# An antibody Fv against a YpiF family protein

The target was a YpiF family protein from Bacillaceae. Its modelled site was largely helical, taking in stretches near both ends of the chain and an internal segment where a helix gave way to a loop.

Target sequence: MRWTIKDIDMYLKSADYVDSAIIPLIPFGLGSNIKSTVTMGEFIGMITNELERQFKGRLLLLPQFTYMQDEEIETKKNKLFTWCTELKANGIKHIFILTSDSEWKQIESIMEDMLIWLPALPLEHLDDEAYNTMMKEQVNQLIPLFINMWREKNK

The binder was an antibody Fv, made of heavy-chain (HC) and light-chain (LC) variable domains.

Starting design: VH: EVQLVESGGGLVQPGGSLRLSCAASGFLLRFYQIHWVRQAPGKGLEWVASIDLYDGDTYYADSVKGRFTISADTSKNTAYLQMNSLRAEDTAVYYCARPDGIITTPFGISLAYWGQGTLVTVSS VL: DIQMTQSPSSLSASVGDRVTITCRASQSIDNRLAWYQQKPGKAPKLLIYSASRLESGVPSRFSGSRSGTDFTLTISSLQPEDFATYYCQQGYSSRLTFGQGTKVEIK

Structure prediction before any mutation:
Amino acid sequence: MRWTIKDIDMYLKSADYVDSAIIPLIPFGLGSNIKSTVTMGEFIGMITNELERQFKGRLLLLPQFTYMQDEEIETKKNKLFTWCTELKANGIKHIFILTSDSEWKQIESIMEDMLIWLPALPLEHLDDEAYNTMMKEQVNQLIPLFINMWREKNK
Amino acid sequence: EVQLVESGGGLVQPGGSLRLSCAASGFLLRFYQIHWVRQAPGKGLEWVASIDLYDGDTYYADSVKGRFTISADTSKNTAYLQMNSLRAEDTAVYYCARPDGIITTPFGISLAYWGQGTLVTVSS
Amino acid sequence: DIQMTQSPSSLSASVGDRVTITCRASQSIDNRLAWYQQKPGKAPKLLIYSASRLESGVPSRFSGSRSGTDFTLTISSLQPEDFATYYCQQGYSSRLTFGQGTKVEIK
């Protein structure tokens, strides 16, 4: 389910089924690494959109969690934790946090929720067909992580 | 691109057997439901069978239960419908179909992707 | 099994007409109803899922609605490519059932 009025109407009627959320982490910065930053955000946006499509009916795809790339990791983490607390207070049992920014891996061991780090595909070097094929391969590798989390919890 | 391609249809005598194949591409079959839906000449759509390849659950229409078996080989990304003890009323175009997503519960099961169909004719 | 009673069995209409097709479930199925379009010699095409949600790539002249166990497919302004057979299908149960179909013909 996407962050739209139409899908939110369905979410409110189906809260028992929608027990999972995706938070896409999107870095923002206008410095010398802007191409890398934009590539990370675009890639995570595409991956999370496809995961929502595959799992529509159980996943709530949240608005982008956008952050200043040069913020201290502790500050970014505390802001993200506020989102996770709100979600859990409203019946979300499984939070999947997706990022291409490797800085977040530094705190993976202290996170209560699943952090999924993915190296971004090099958008400048791929034509549309090659990009789409590699995107589908990435999504197919991620699908088992979601399904296994749900199966393990439901045993 | 999601594709489903049926094969294995043909002419068969009453009491005979036939195995239909549904070759999937563009997705991993093991995570999805696969449905068989048939349509007799000049008639409406009739759901026949389904398999949820993630959970292993199978379901059959009463008209085919005990005669038909749905299965899959996930290493070949292919589903099958084994049809035994065929009758004249089994004559139809057989479609394989897939829901849009892996989990369908708040939206219900709706079949977003369909193959081209394969004709099964049961006649003496 | 859940029976789906579809009406009418056929109708004749002109381009530009508003067309309404109804489907009734034998029990409550919530909003778990799909609508399909089928042209001769072709596989069915999903138009509407969850009673009222438009499938991607389907023209906005198609809409679906629900009142209890009664479901309606509406074509607001019939186009030449809309002459086809339409089916409803309940997806509430794992054992799917279709309506009998409605053939929409040119007047």
């Amino acid at each position: 389910m996407r962050w739209t009025i139409k899908d939110i109407d369905m979410y409110l009627k189906s809260a028992d089924y929608v027990d999972s959320a995706i938070i896409p982490l999107i870095p923002f910065g206008l410095g010398s690494n802007i191409k890398s930053t934009v590539t990370m955000g675009e890639f995570i946006g595409m991956i999370t959109n496809e995961l929502e499509r595959q799992f529509k009916g159980r996943l709530l795809l949240l608005p982008q969690f956008t952050y200043m790339q040069d913020e201290e990791i502790e500050t970014k983490k505390n802001k993200l934790f506020t989102w996770c607390t709100e979600l859990k207070a409203n019946g979300i049992k499984h939070i999947f946090i997706l990022t291409s920014d490797s800085e977040w891996k530094q705190i993976e061991s202290i996170m209560e929720d699943m952090l999924i780090w993915l190296p971004a595909l090099p958008l400048e070097h791929l034509d549309d067909e090659a990009y789409n094929t590699m995107m589908k391969e990435q999504v197919n590798q991620l699908i088992p992580l979601f399904i296994n989390m749900w199966r393990e919890k439901n045993k | 691109e999601v594709q489903l391609v049926e094969s294995g249809g043909g002419l068969v005598q009453p009491g005979g057997s036939l195995r239909l194949s549904c070759a999937a591409s563009g997705f991993l079959l093991r995570f999805y439901q696969i449905h068989w839906v048939r349509q007799a000449p000049g008639k409406g759509l009739e759901w026949v069978a389904s398999i949820d390849l993630y959970d292993g659950d199978t379901y059959y229409a009463d008209s085919v239960k005990g005669r038909f078996t749905i299965s899959a080989d996930t290493s070949k990304n292919t589903a099958y419908l084994q049809m035994n003890s065929l009758r004249a009323e089994d004559t139809a175009v057989y479609y394989c179909a897939r829901p849009d997503g892996i989990i369908t519960t708040p939206f219900g099961i709706s079949l977003a992707y369909w193959g081209q169909g394969t004709l099964v004719t049961v006649s003496s | 099994d859940i029976q789906m009673t579809q009406s009418p069995s056929s109708l004749s209409a002109s381009v530009g007409d508003r067309v309404t097709i109804t489907c009734r479930a034998s029990q409550s199925i919530d909003n778990r109803l799909a609508w399909y379009q089928q042209k001769p010699g072709k596989a069915p095409k999903l138009l509407i899922y969850s009673a009222s949600r438009l499938e991607s790539g389907v023209p906005s002249r198609f809409s679906g609605s629900r009142s209890g166990t009664d479901f309606t497919l509406t074509i607001s302004s019939l186009q030449p490519e809309d002459f086809a057979t339409y089916y409803c299908q309940q997806g509430y149960s794992s054992r799917l059932t279709f309506g009998q179909g409605t053939k929409v013909e040119i007047k």

Residues are numbered sequentially along each chain, not by an antibody scheme. All structures and binding effects here were computed by a prediction model, and none was measured in a laboratory. A script chose each mutation and applied it to the running best, initially the starting design.

## CDR-H2

With HC Asp55Gly, predicted binding to the target got worse. Neither the starting design nor the mutant could be placed reliably on the target, so no contact explained the loss. Removing the carboxylate and freeing the backbone may simply have loosened CDR-H2. The aspartate stayed.

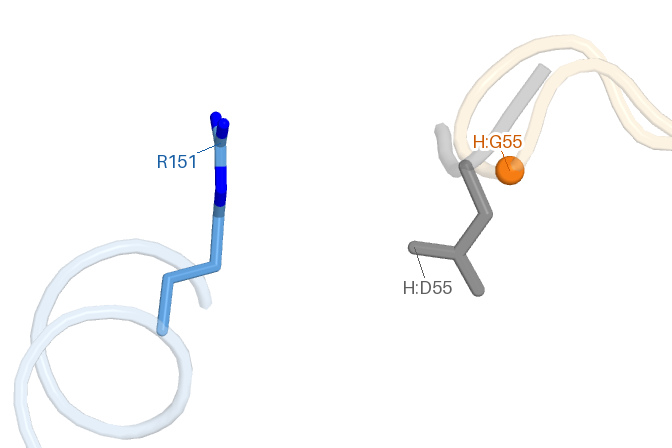
HC Asp55Gly is shown with target Arg151, with the old side chain in gray, the new residue in orange and the target in blue. These views use one predicted model apiece and draw its polar contacts as dashes; the discussion ignores those that don't recur across predictions.

## CDR-H3

In the model, HC Gly101Asn made the binder less sticky toward the target. The binding mode was again uncertain both before and after. Glycine adopts backbone angles that most residues resist, and CDR-H3 may have needed that freedom or lacked room for a side chain. The starting design remained the running best.

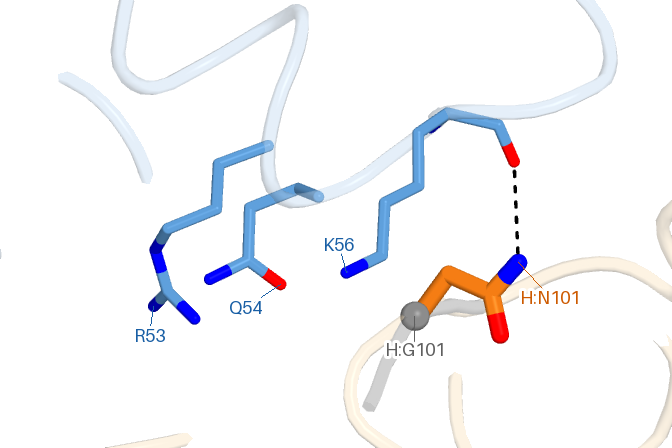
HC Gly101Asn is shown with target Arg53, Gln54 and Lys56.

Following HC Thr105Phe, the target was predicted to be bound better than by the running best. With threonine there had been no dependable pose, but now one emerged, with the phenylalanine lying against target Tyr17. An aromatic ring offers a tyrosine far more flat, nonpolar surface than threonine can, which plausibly helped seat the loop. The mutation was carried forward.

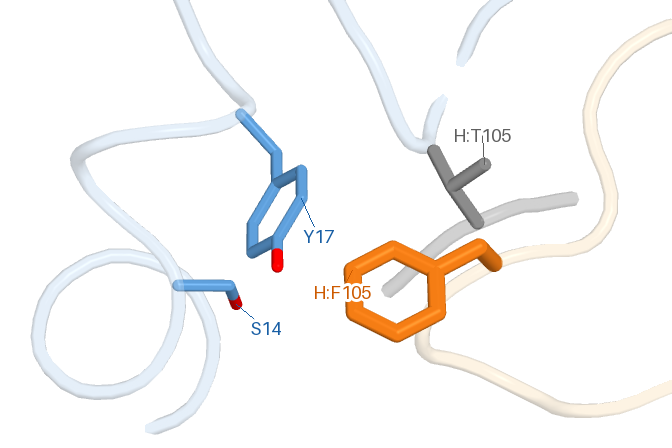
HC Thr105Phe is shown with target Ser14 and Tyr17.

Checked in silico, HC Arg98Ser looked like a major downgrade. The arginine had sat close to target Arg53, so removing its charge might have seemed helpful, yet the serine design had no trustworthy pose. The contacts did not explain this. Lying at the base of CDR-H3, the arginine may have supported the loop's shape, and it was retained.

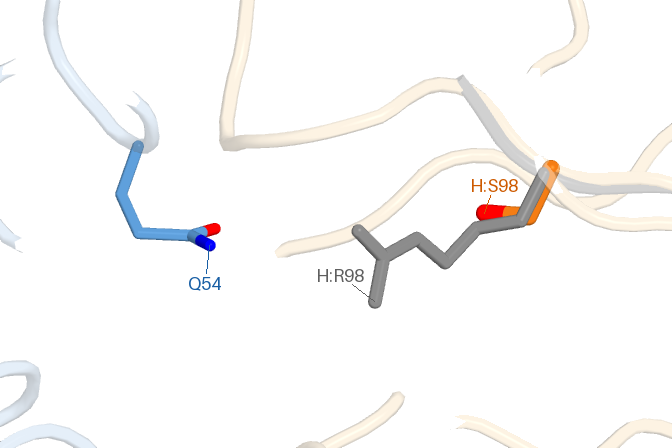
HC Arg98Ser is overlaid on the earlier design's pose, with target Gln54.

When it came to HC Phe107Val, predicted binding got much worse. The phenylalanine had nestled against target Met1, Met10 and Lys56, whereas the valine design could not be docked with confidence. Methionines and the aliphatic stem of a lysine mould well around a ring, and valine was probably too short to span them. The mutation was dropped.

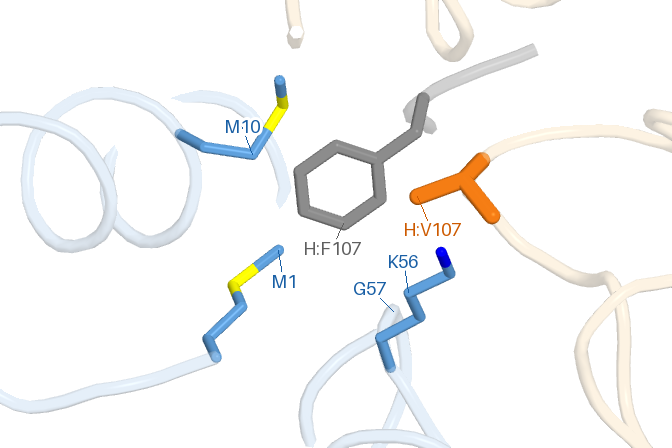
HC Phe107Val is shown with target Met1, Met10, Lys56 and Gly57.

## CDR-H1 and CDR-L2

HC Tyr32Arg left the modelled binder far less sticky toward the target. The CDR-H1 tyrosine had both hydrogen-bonded to target Gln54 and rested against it, and with arginine the pose became uncertain. Arginine can donate hydrogen bonds too, but a flexible, charged chain was presumably a poor stand-in for a rigid phenol. The tyrosine stayed.

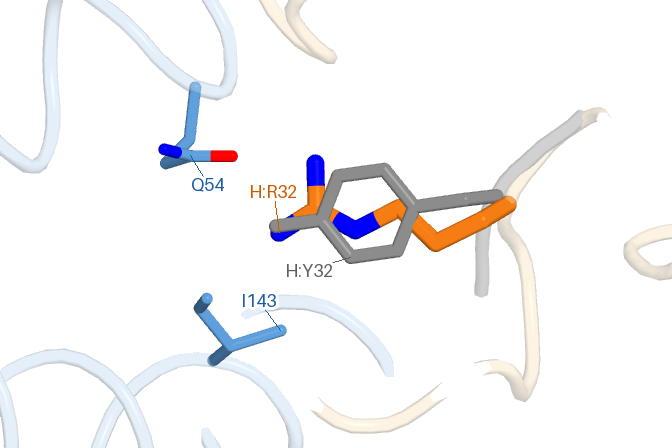
HC Tyr32Arg is overlaid on the earlier design's pose, with target Gln54 and Ile143.

After LC Arg53Lys, the target was expected to be held much more weakly than by the running best. This CDR-L2 arginine had packed against target Lys6, hydrogen-bonded to its backbone and formed a salt bridge with target Asp7. Lysine preserved the charge, but no reliable pose survived. The broad guanidinium group could probably serve both target residues at once in a way a single amine could not, and the arginine was kept.

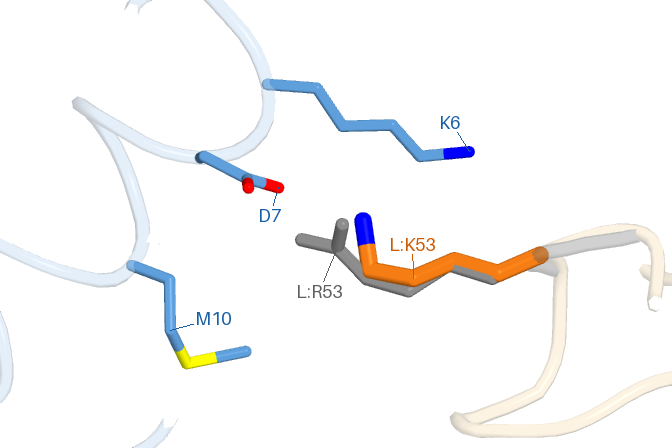
LC Arg53Lys is overlaid on the earlier design's pose, with target Lys6, Asp7 and Met10.

## Around target Arg53 to Lys56

By computation, HC Arg98Glu was a steep step down. In principle it turned the repulsion from target Arg53 into an attraction, but the model found no convincing complex. Since neutral serine and acidic glutamate had both fared badly, a structural role for HC Arg98 seemed more likely, though the contacts could not confirm one. The running best was unchanged.

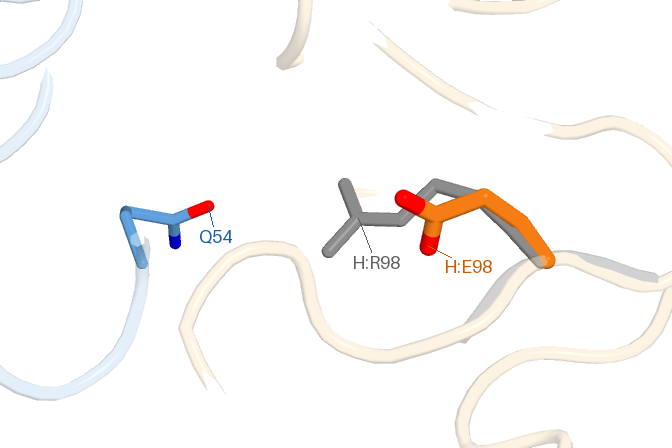
HC Arg98Glu is overlaid on the earlier design's pose, with target Gln54.

As for HC Asp100Gln, predicted binding fell sharply. The aspartate had made a salt bridge with target Lys56 and a backbone hydrogen bond to target Arg53, while the glutamine design had no settled position. Losing a negative charge against this basic stretch was the likeliest cause, although the extra length may also have mattered. The aspartate was retained.

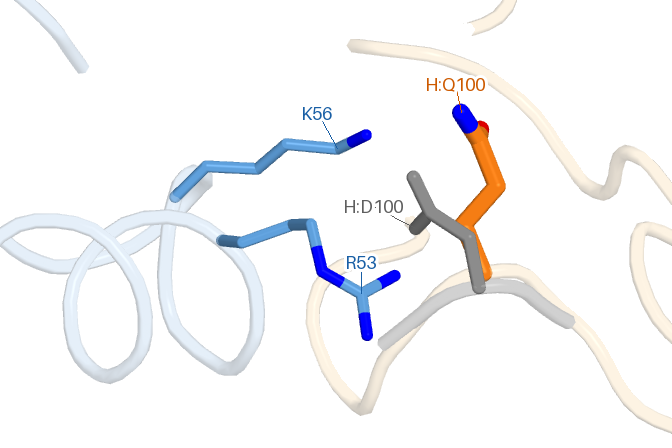
HC Asp100Gln is overlaid on the earlier design's pose, with target Arg53 and Lys56.

In the prediction, HC Tyr32Trp greatly weakened the binder's grip. The tyrosine's hydrogen bond and packing with target Gln54 gave way to an unreliable pose, even though the residue remained aromatic. Together with the arginine result, this suggested that the position needed tyrosine's particular size and hydroxyl placement. The mutation was discarded.

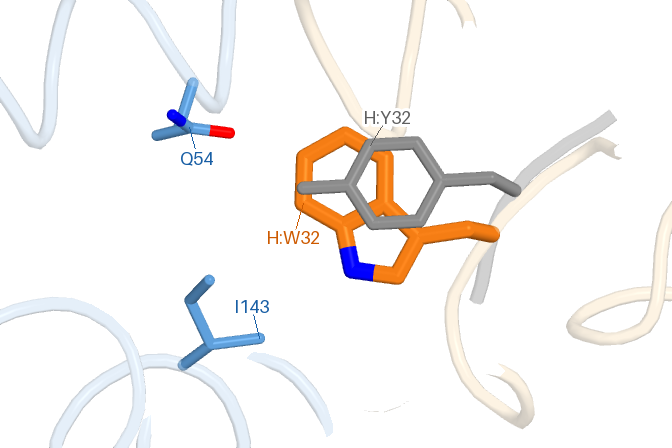
HC Tyr32Trp is shown with target Gln54 and Ile143.

## CDR-L2 and the target's N-terminal helix

Following LC Ser52Asp, the target was predicted to be bound more tightly than by the running best. The serine had made only a backbone hydrogen bond to target Lys6. Aspartate preserved that bond and added a salt bridge to the same lysine, which probably accounted for the gain. LC Asp52 and LC Arg53 now presented complementary charges to target Lys6 and Asp7. The mutation joined HC Thr105Phe in the running best.

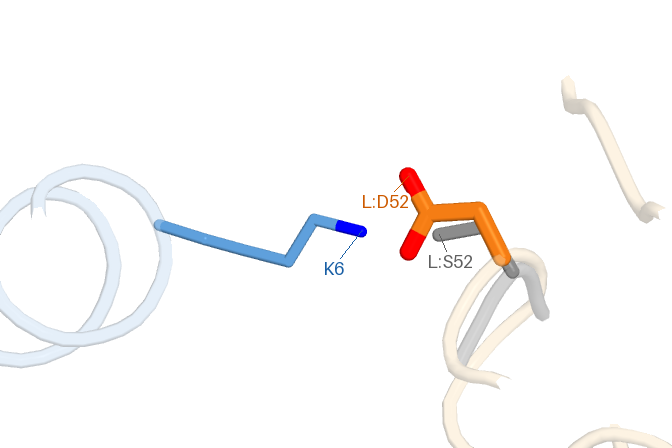
LC Ser52Asp is shown with target Lys6.

## CDR-H3 along the target's loop

Tested in silico, HC Ile102Arg looked like a severe downgrade. The isoleucine had shared a main-chain hydrogen bond with target Gln54 and packed against target Phe55 and Ile143. With arginine, the Fv could no longer be placed reliably, presumably because a long, charged side chain was ill suited to that hydrophobic patch. The isoleucine stayed.

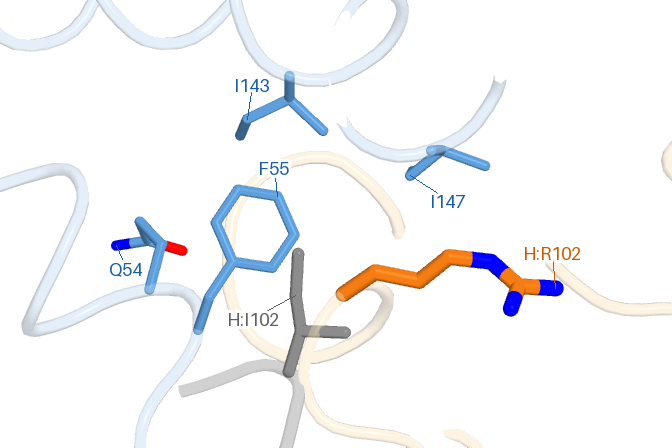
HC Ile102Arg is shown with target Gln54, Phe55, Ile143 and Ile147.

With HC Gly101Pro, computed binding got far worse. The glycine had only grazed target Arg53 and Gln54, yet proline left the binding mode unresolved. As asparagine had also lost ground, the glycine probably mattered for its small size or backbone freedom, letting its neighbours HC Asp100 and HC Ile102 reach their partners. It was kept.

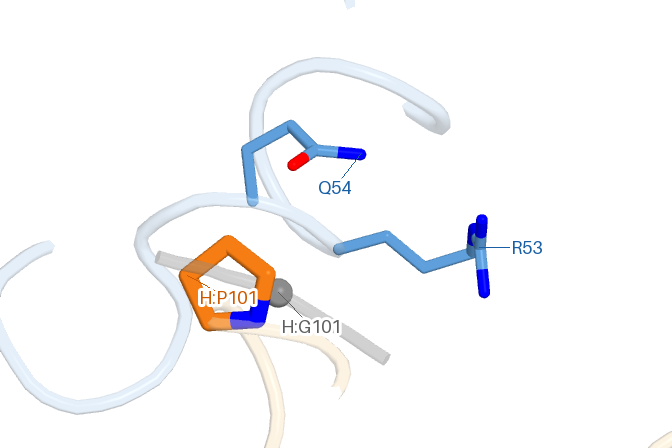
HC Gly101Pro is overlaid on the earlier design's pose, with target Arg53 and Gln54.

HC Ile103Leu rendered the binder much less sticky in the model. Isoleucine had made a main-chain hydrogen bond with target Gln54 and lain across target Phe55, Gly57 and Arg58. Leucine retained only the contact with target Arg58, and new packing between LC Arg53 and target Asp7 did not compensate. The two side chains are isomers, so shape was the likely issue: β-branching favors an extended backbone, which may have supported the hydrogen bond. The mutation was not kept.

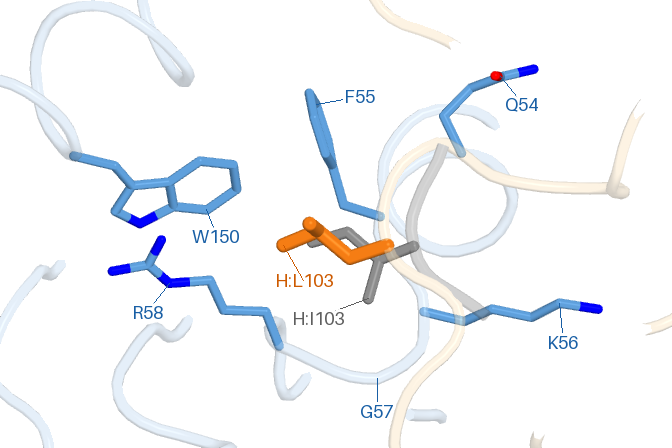
HC Ile103Leu is shown with target Gln54, Phe55, Lys56, Gly57, Arg58 and Trp150.

## CDR-H1 and the target's C-terminal region

After HC Leu28Tyr, the target was expected to be bound better than by the running best. Leucine had scarcely reached target Asn140, whereas tyrosine packed against it. The longer, partly polar side chain plausibly suited this polar helical surface better, although it made no hydrogen bond to the target. The mutation was carried forward.

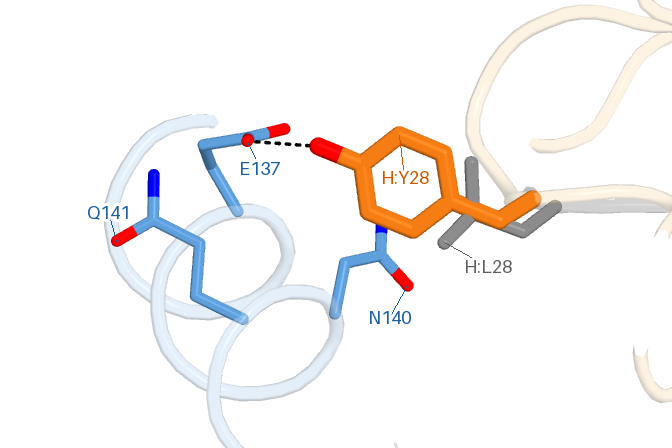
HC Leu28Tyr is shown with target Glu137, Asn140 and Gln141.

## The interface as a whole

The best design overall combined HC Thr105Phe, LC Ser52Asp and HC Leu28Tyr. Its predicted binding was far better than that of the starting design, although confidence in the modelled interface was only moderate.

Final design: VH: EVQLVESGGGLVQPGGSLRLSCAASGFYLRFYQIHWVRQAPGKGLEWVASIDLYDGDTYYADSVKGRFTISADTSKNTAYLQMNSLRAEDTAVYYCARPDGIITFPFGISLAYWGQGTLVTVSS VL: DIQMTQSPSSLSASVGDRVTITCRASQSIDNRLAWYQQKPGKAPKLLIYSADRLESGVPSRFSGSRSGTDFTLTISSLQPEDFATYYCQQGYSSRLTFGQGTKVEIK

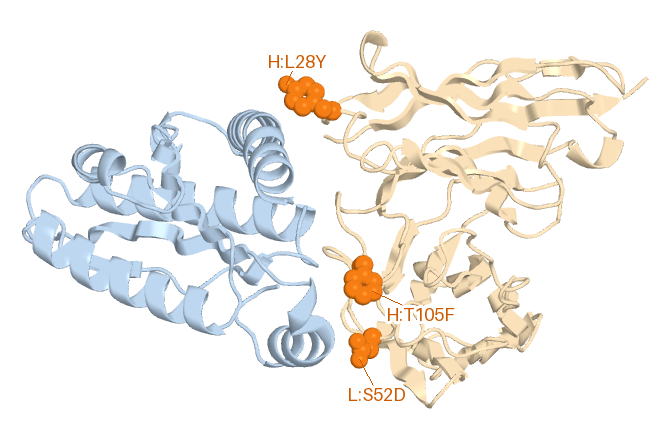
The final complex is shown with the target in pale blue, the binder in pale orange and the side chains that differ from the start as orange spheres.

The predictions favored an interface centered on CDR-H3, running along target Arg53 to Arg58. That meant an acidic HC Asp100 for target Lys56, glycine at HC 101, and isoleucines at HC 102 and 103 to cover target Phe55 while their backbones bonded to target Gln54. Further along, aromatic rings were preferred, with HC Phe105 on target Tyr17 and HC Phe107 on target Met1 and Met10.

On the flanks, the predictions favored HC Tyr32 hydrogen-bonding to target Gln54, HC Tyr28 reaching target Asn140, and the LC Asp52 and Arg53 pair opposite target Lys6 and Asp7. HC Phe31, Tyr54 and Pro106 also contributed packing but were never varied.

They disfavored putting a charge into the hydrophobic contact at HC 102, neutralizing HC Asp100, shrinking HC Phe107, and replacing HC Gly101 or HC Arg98, however dispensable those two looked from their contacts. Even conservative swaps at HC Tyr32, HC Ile103 and LC Arg53 were costly. The predicted gains came from leaving that core intact and adding an aromatic ring or a complementary charge around it.